Editing a minibinder against Streptomyces SsgA

The starting design is a 65-residue minibinder that lies against the sporulation protein SsgA from Streptomyces. Nothing here is measured in a lab: the structures are predictions, and each effect is judged by how the modelled interface scores.

Target sequence: MTVGGSTSVEGWPQRPGDASAFIGAQTVLTEISGKLHLSRPVDTLLLSTRFNYRSDDPYAVETVFAHGDLSVSWTFARDLLTDGMQERAGDGDVRVWPSTSTSDGARIFIELSPPAGTALVSLPRSSVEEFLNQTTSIVPTGAEHTYLSPTLHELERQVNQLTTHPGSSE

Starting binder sequence: SPGYRAIVFRYIDEDGELRYLVFIVDKDGNLLEFMSTPAENFTLPEEYRRRIDESPDGAIEIPLN

In silico complex, binder last:
């Protein structure tokens, strides 16, 4: 579902200083039909995956995995997804890698490893790529620092960073 | 659907934090997967929470599709 994830980009800041207070964060919200992989027997369950990227937290992707009425939230680095599109990335609670594909069914795998258990999720590669492309159109890869307030808002960013942790694991 | 079910347990870990442990089982009760998550990261409808509260084992079963 790409309609909900195509949040419009607002080219808004017209006053320096408090620009973040007067513009909403630019966001990308995408819902993707994913799969939860079972190994015994080999099978899959539908797993709705919602990515939420905000320009005011430019290093992180907020993710919700859902099946029916149950859902679980994970936050991990955008760079983890980007790197995982090319080769196996991560070595903590979240690992990401691309499938070896011989057809148009290429997928991106995400392994979640909390203190107990694991879960293996896959998403269509094209859907993850489209999400990432939309996020880079609002905050380019490598430019994340420039979207944190560098002046009066630096203290606000540091407070927010103490409560939100971008990274490969929670 | 193959009759998969989730068995959801609520517990307090060794650090005193509330967590959910979710098992996925087949129709015969064979364990297929499991995962724990902090309670703040897990969404469970209020009806199911009430059922867990009323369960002597702190657990409920939820059919999956």
């Amino acid at each position: 579902m790409t309609v909900g994830g195509s949040t419009s980009v607002e080219g808004w800041p017209q006053r320096p200083g408090d620009a973040s207070a007067f513009i909403g964060a630019q966001t990308v919200l995408t819902e993707i039909s994913g799969k939860l992989h079972l190994s015994r027997p080999v099978d899959t369950l539908l797993l709705s995956t919602r990515f939420n990227y905000r320009s005011d937290d430019p290093y992180a992707v907020e993710t919700v995995f859902a099946h029916g009425d149950l859902s679980v939230s994970w936050t991990f680095a955008r760079d983890l997804l980007t790197d995982g599109m090319q080769e196996r990335a991560g070595d903590g609670d979240v690992r990401v890698w691309p499938s070896t594909s011989t057809s148009d069914g290429a997928r991106i795998f995400i392994e979640l490893s909390p203190p107990a258990g694991t879960a293996l999720v896959s998403l269509p590669r094209s859907s993850v790529e489209e999400f990432l492309n939309q996020t880079t159109s609002i905050v380019p890869t490598g430019a994340e620092h420039t979207y944190l307030s560098p002046t009066l808002h630096e203290l606000e960013r540091q407070v927010n960073q103490l409560t939100t942790h971008p990274g490969s694991s929670e | 659907s193959p009759g998969y079910r989730a068995i959801v347990f609520r517990y307090i870990d060794e650090d005193g934090e509330l967590r959910y442990l979710v098992f996925i089982v087949d129709k015969d009760g064979n364990l297929l997967e499991f995962m724990s998550t902090p309670a703040e990261n897990f969404t469970l409808p209020e009806e199911y929470r009430r059922r867990i509260d009323e369960s002597p084992d702190g657990a409920i079963e939820i059919p999956l599709n």

The binder's third strand makes backbone hydrogen bonds to target Ala116 and Thr118, and the following loop does the same with target Ser71 and Ser73. Between them, binder Met35 rests on target Val72 and Pro114. On one flank, binder Tyr4, Ile24 and Leu32 cover the area around target Leu38 and Arg40. On the other, binder Leu44, Pro45, Tyr48 and the C-terminal residues meet target His67, Asp69 and Leu70. Every edit below is to the binder.

1. Phe34Ser scores about level with the starting design, which stays in place. In the third strand, Phe34 lies against target Ala116 and Gly117 and makes a backbone hydrogen bond to Thr118. Serine only grazes Gly117 and Thr118, so the ring's packing seems dispensable in this setting.

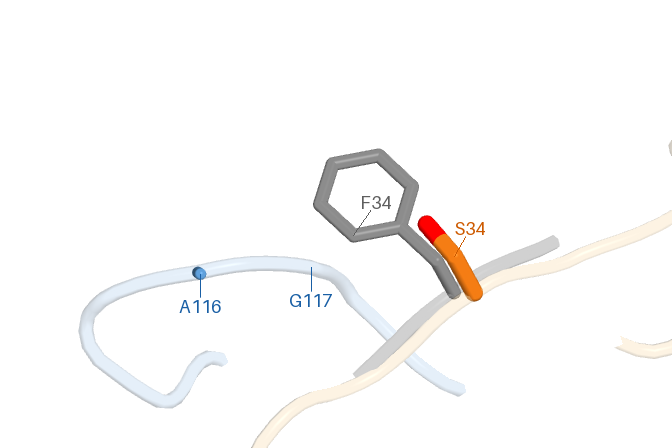
Phe34Ser beside target Ala116 and Gly117, with the old side chain in gray, the new one in orange and target residues in blue. These views use one predicted model apiece and draw its polar contacts as dashes; a bond that most other predictions lack is treated as absent in the text.

2. With Met35Phe, predicted affinity decreases sharply. The flexible methionine fits against target Val72 and Pro114, whereas the phenylalanine variant has no reliable docked structure. A rigid ring may be hard to accommodate with the surrounding binder residues as they are.

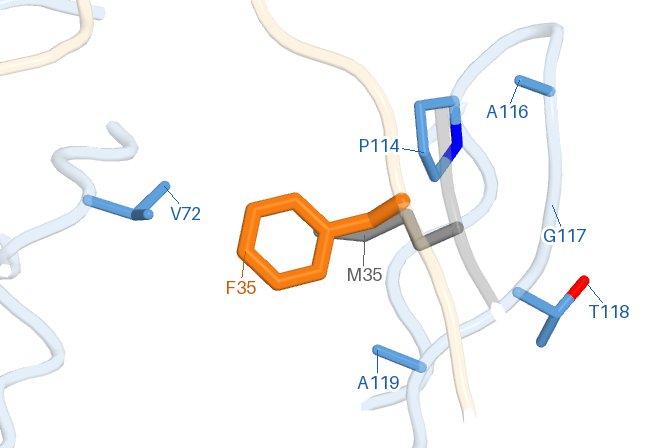
Met35Phe with target Val72, Pro114 and the stretch from Ala116 to Ala119.

3. Phe23Met has a positive predicted effect and becomes the best design so far. Neither side chain at this second-strand position keeps contact with the target, but binder Phe42 now settles against target Val72. The benefit is probably indirect, perhaps through repacking within the binder.

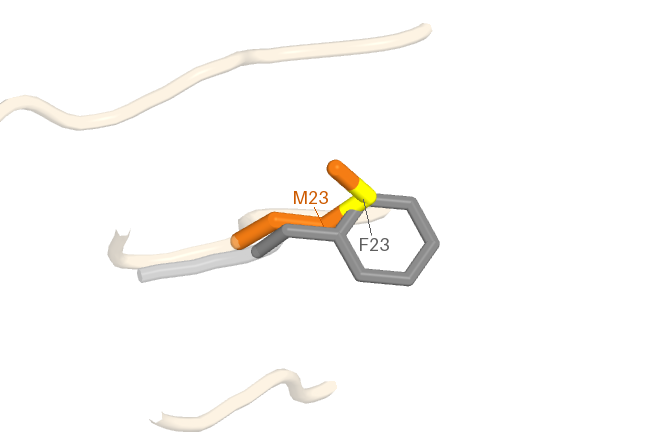
Phe23Met, with no target residue near enough to be drawn.

4. Glu33Ala/Met35Gln scores far below the best design so far. Binder Glu33 had lain against target Leu38 and hydrogen-bonded to Ser39, while Met35 reached Val72, Trp74, Leu112 and Pro114. The variant cannot be placed with confidence. Shortening one side chain and putting a polar amide into a greasy patch could both hurt, and their effects cannot be separated.

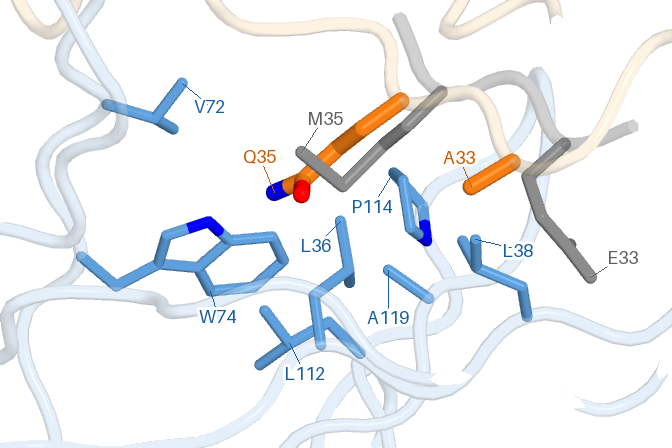
Glu33Ala/Met35Gln among target Leu38, Val72, Trp74, Leu112 and Pro114.

5. Ala6Tyr brings a large drop in predicted affinity. The first-strand alanine only brushes target Leu70, and with tyrosine no dependable binding mode emerges. There may simply be no room for a large ring here.

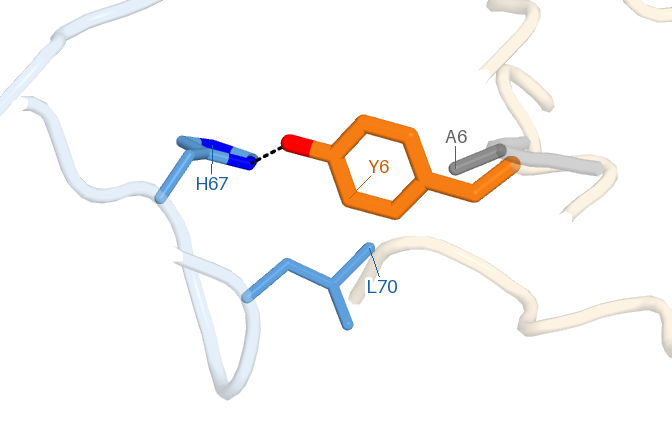
Ala6Tyr near target His67 and Leu70.

6. With Tyr48Lys, predicted affinity increases, and the edit is carried forward alongside Met23. The tyrosine in the binder's helix had leaned on target Asp69, and lysine forms a salt bridge with it instead. A positive charge is a natural partner for that carboxylate, which likely explains the gain.

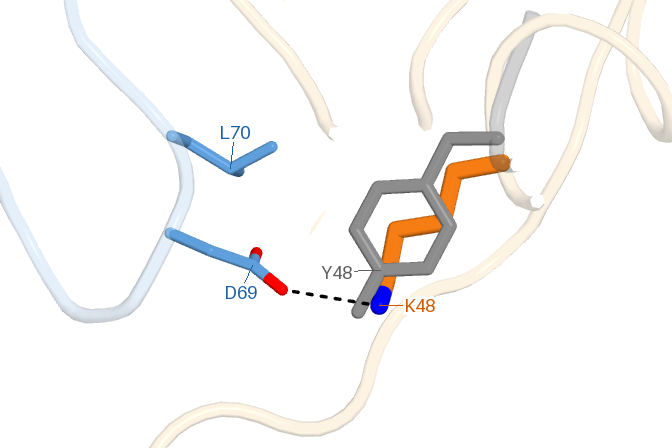
Tyr48Lys next to target Asp69 and Leu70.

7. The predicted effect of Leu64His is strongly negative. Leu64, in the binder's C-terminal loop, sits against target His67, and the histidine variant yields no trustworthy complex. This suggests that the contact depends on a nonpolar side chain, which a more polar imidazole replaces poorly.

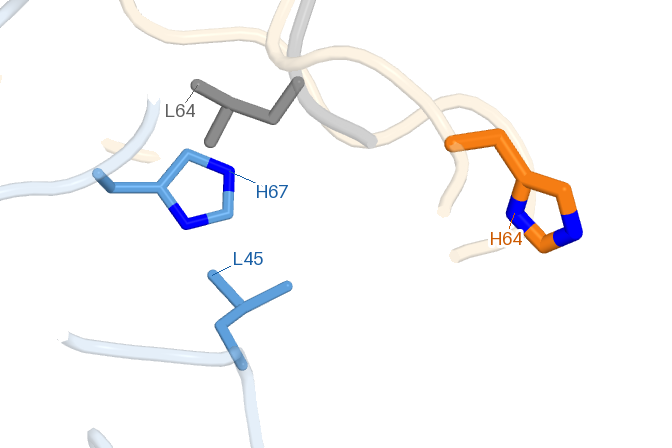
Leu64His laid onto the earlier design's pose, with target Leu45 and His67.

8. Met35Leu/Leu44Asn scores well below the best design so far. Leu35 keeps target Pro114 but trades Val72 for Thr118 and Ala119. Loop residue 44 shifts from light contact with target Asp69 and Leu70 to light contact with Ser71. Binder Val22 gains Leu70 and Asn41 gains hydrogen bonds to Ser73, but Pro45 and Lys48 both lose Asp69. Losing those contacts may be the main cost, though either edit could be responsible.

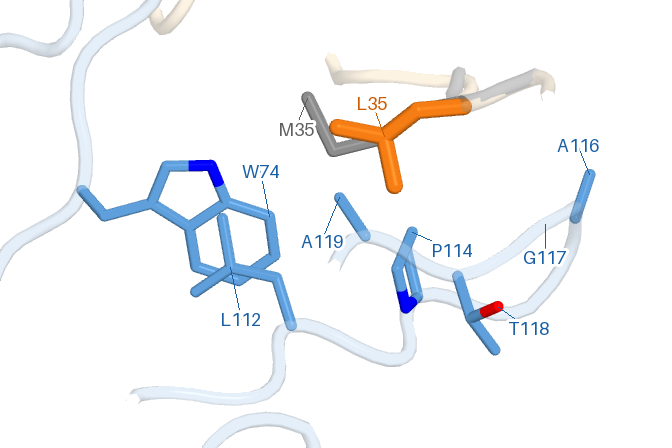
Met35Leu with target Trp74, Leu112, Pro114, Thr118 and Ala119.

9. For Arg19Leu/Ser36Trp, predicted affinity falls steeply. Arg19, in the second strand, had only skimmed target Pro115, while Ser36 made a backbone hydrogen bond to Ala116. No convincing pose remains. Tryptophan might crowd the strand pairing, but the loss of arginine could matter as well.

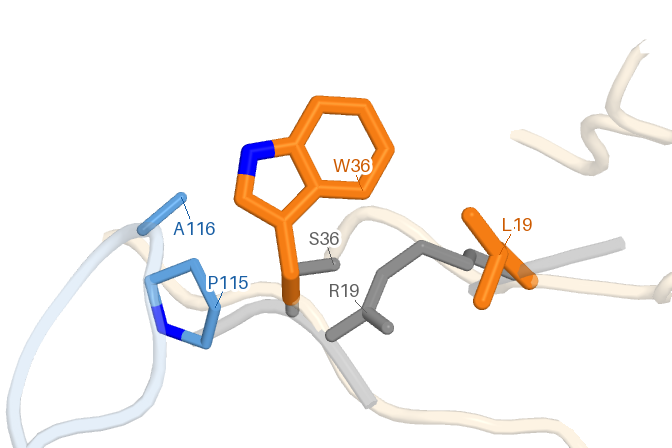
Arg19Leu/Ser36Trp laid onto the earlier design's pose, beside target Pro115 and Ala116.

10. Pro45Asn has a negative predicted effect. The proline presses against target Asp69, and asparagine hydrogen-bonds to it instead. An exposed hydrogen bond competes with water, so it may not repay the loss of proline's packing and its stiffening of the loop.

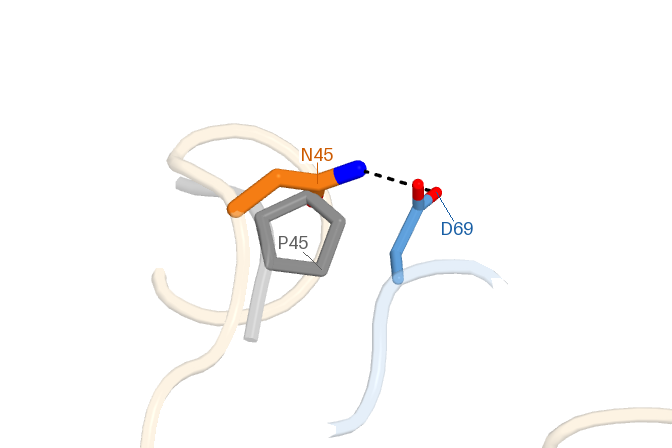
Pro45Asn beside target Asp69.

11. Ile24Leu scores below the best design so far. The second-strand isoleucine lightly touches target Leu36, Leu38 and Leu45, and leucine sits more firmly on the latter two. However, binder Glu33 loses Leu38, and Met35 slips from Val72 toward Ala119. Closer local packing seems to come at the expense of the neighboring strand's fit.

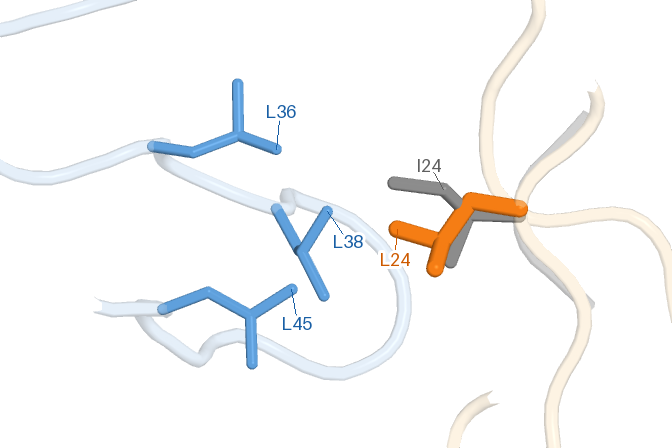
Ile24Leu facing target Leu36, Leu38 and Leu45.

12. With Glu33Lys/Met35Tyr, the predicted effect is heavily negative. Glu33 had contacted target Leu38, and Met35 had contacted Val72 and Pro114, but the variant has no well-defined placement. A lysine and a phenolic hydroxyl may both be awkward on this largely nonpolar surface, and neither can be blamed individually.

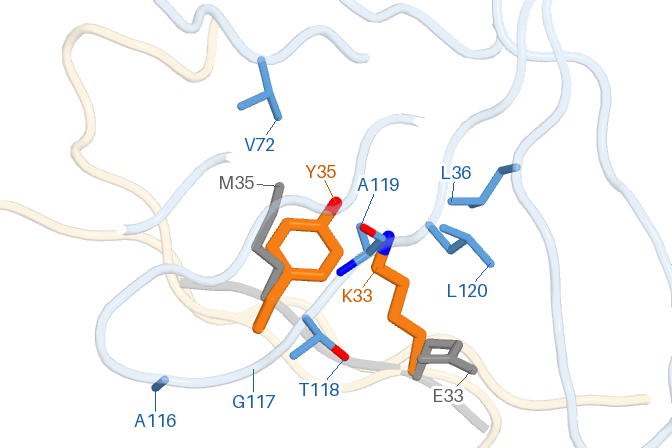
Glu33Lys/Met35Tyr laid onto the earlier design's pose, with target Leu36, Val72 and Ala116 through Leu120.

13. Phe34Leu lowers predicted affinity substantially. Leucine keeps the backbone hydrogen bond to target Thr118 but gives up the ring's contact with Ala116 and Gly117. Elsewhere, binder Arg19 gains target Pro115, and Ile24 gains target Leu45. Serine also lost that packing and was tolerated in the starting design, so the contacts do not explain this result.

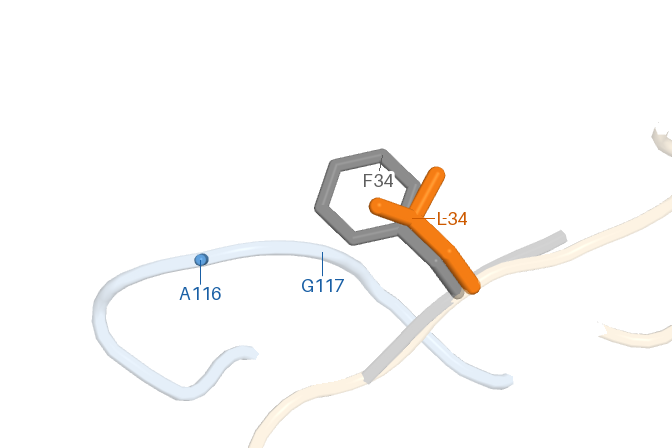
Phe34Leu beside target Ala116 and Gly117.

14. Phe42Gln scores far below the best design so far. This loop phenylalanine has covered target Val72 since Met23 was introduced, and with glutamine the docking becomes uncertain. A polar amide is probably a poor substitute for a ring against valine.

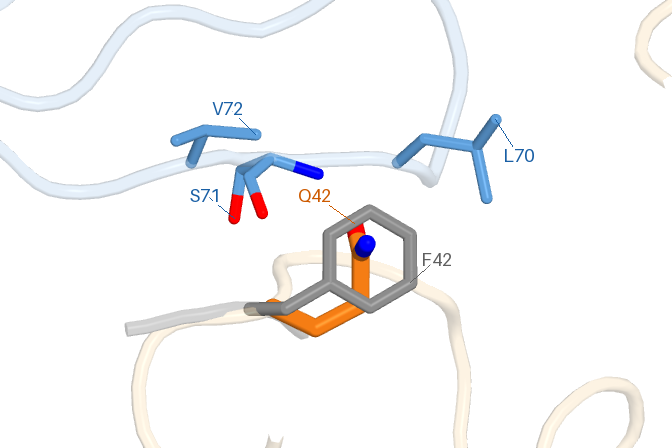
Phe42Gln laid onto the earlier design's pose, near target Leu70, Ser71 and Val72.

15. Leu44Tyr gives a large decrease in predicted affinity. Tyrosine lies firmly against target Asp69 and Leu70, which leucine only grazed, and binder Asn41 gains a hydrogen bond to the Ser73 backbone. Meanwhile, binder Phe42 moves off Val72 and onto Leu70. The larger residue appears to rearrange the loop, again pointing to the value of Phe42 on Val72.

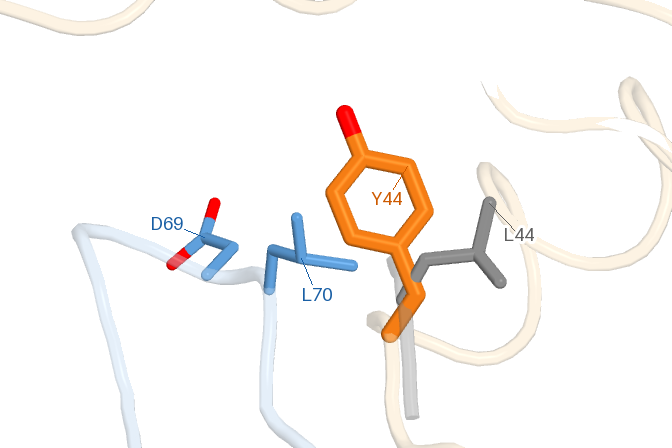
Leu44Tyr against target Asp69 and Leu70.

16. Glu33Leu/Met35Phe scores above the best design so far and replaces it. Leu33 contacts target Leu36 as well as Leu38, and Phe35 keeps methionine's partners, Val72 and Pro114. Binder Ile24 also settles on Leu38, and Asp26 forms a salt bridge with target Arg40. Leucine plausibly suits this nonpolar patch better than glutamate. Phe35 alone scored far below the starting design, so it seems to depend on context, whether Leu33 or the earlier Met23 and Lys48. Leu33 is not tested alone, so the gain belongs to the pair.

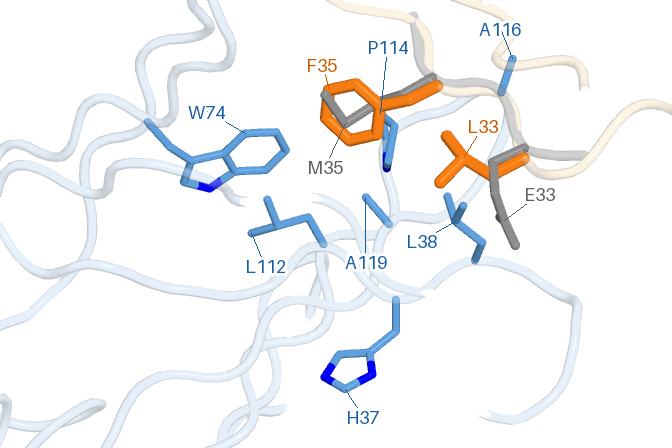
Glu33Leu/Met35Phe with target His37, Leu38, Trp74, Leu112 and Pro114.

17. With Asp26Phe, predicted affinity decreases, and the previous candidate remains the best design so far. The loop aspartate had both packed against target Arg40 and formed a salt bridge with it. Phenylalanine makes no lasting target contact, although binder Leu33 picks up Ala119. The missing charge pair is the likely cost.

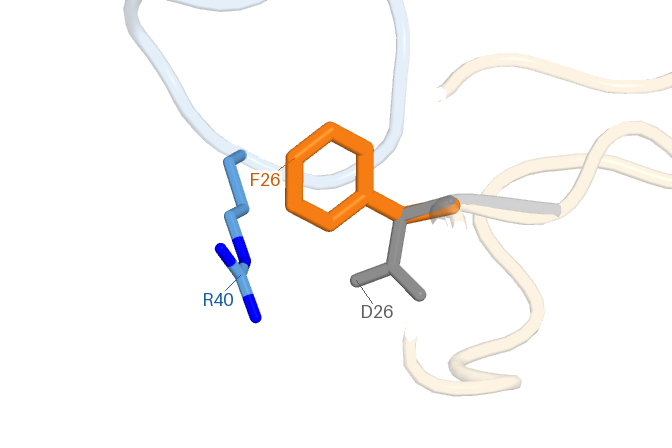
Asp26Phe near target Arg40.

18. Pro45Tyr/Lys48Ile has a strongly negative predicted effect. Both original residues engage target Asp69, proline by packing and lysine by a salt bridge, and the variant finds no credible docked position. Removing both partners of the aspartate is a plausible cause, though each edit's share is unknown.

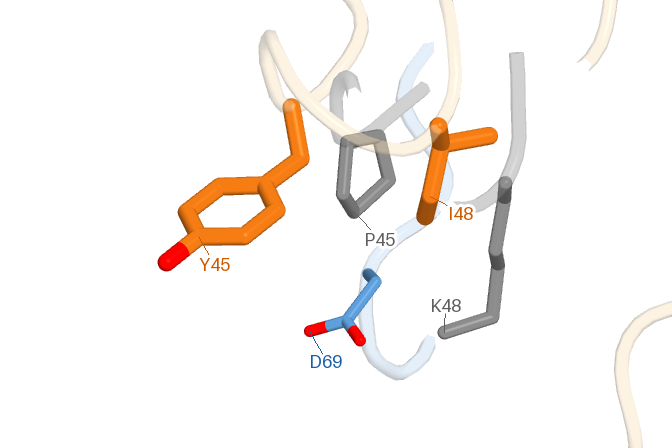
Pro45Tyr/Lys48Ile around target Asp69.

The best design overall is candidate 16, which carries Phe23Met/Glu33Leu/Met35Phe/Tyr48Lys. It scores far above the start, and its interface is predicted with confidence.

Final binder sequence: SPGYRAIVFRYIDEDGELRYLVMIVDKDGNLLLFFSTPAENFTLPEEKRRRIDESPDGAIEIPLN

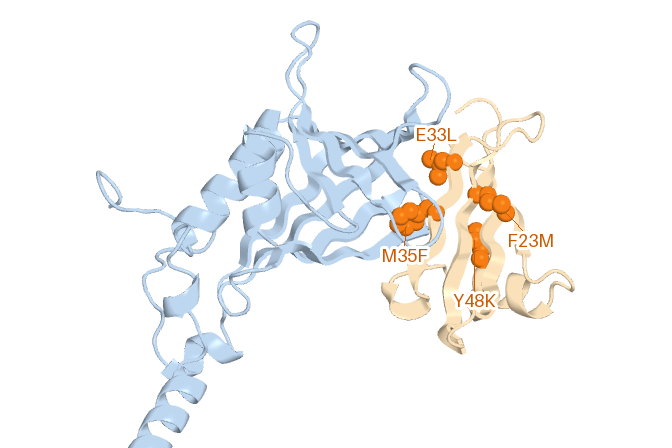
The whole final complex, with the target in pale blue, the binder in pale orange and the side chains that differ from the start as orange spheres.

For this target, the predictions favor a nonpolar center held between two sets of backbone hydrogen bonds, from binder 34 and 36 to target Thr118 and Ala116, and from binder 41 and 43 to target Ser73 and Ser71. Within that center, they favor Leu33 on target Leu36 and Leu38, together with Phe35 on Val72 and Pro114. Methionine is the safer choice at 35 while Glu33 remains. Phe42 adds cover on Val72, apparently helped by Met23 away from the interface. Ile24 near target Leu38 and Leu64 on target His67 are worth keeping.

At the edges, the predictions favor complementary charges: binder Asp26 for target Arg40, and binder Lys48 for target Asp69, with Pro45 alongside. They disfavor tyrosine at 6 or 44, leucine at 24 or 34, and polar replacements at 42, 45 or 64. Tryptophan at 36 and glutamine or tyrosine at 35 are also suspect, though each is seen only with a second edit. Extra contact at one position tends not to pay when it pulls neighboring residues off target Val72 or Asp69.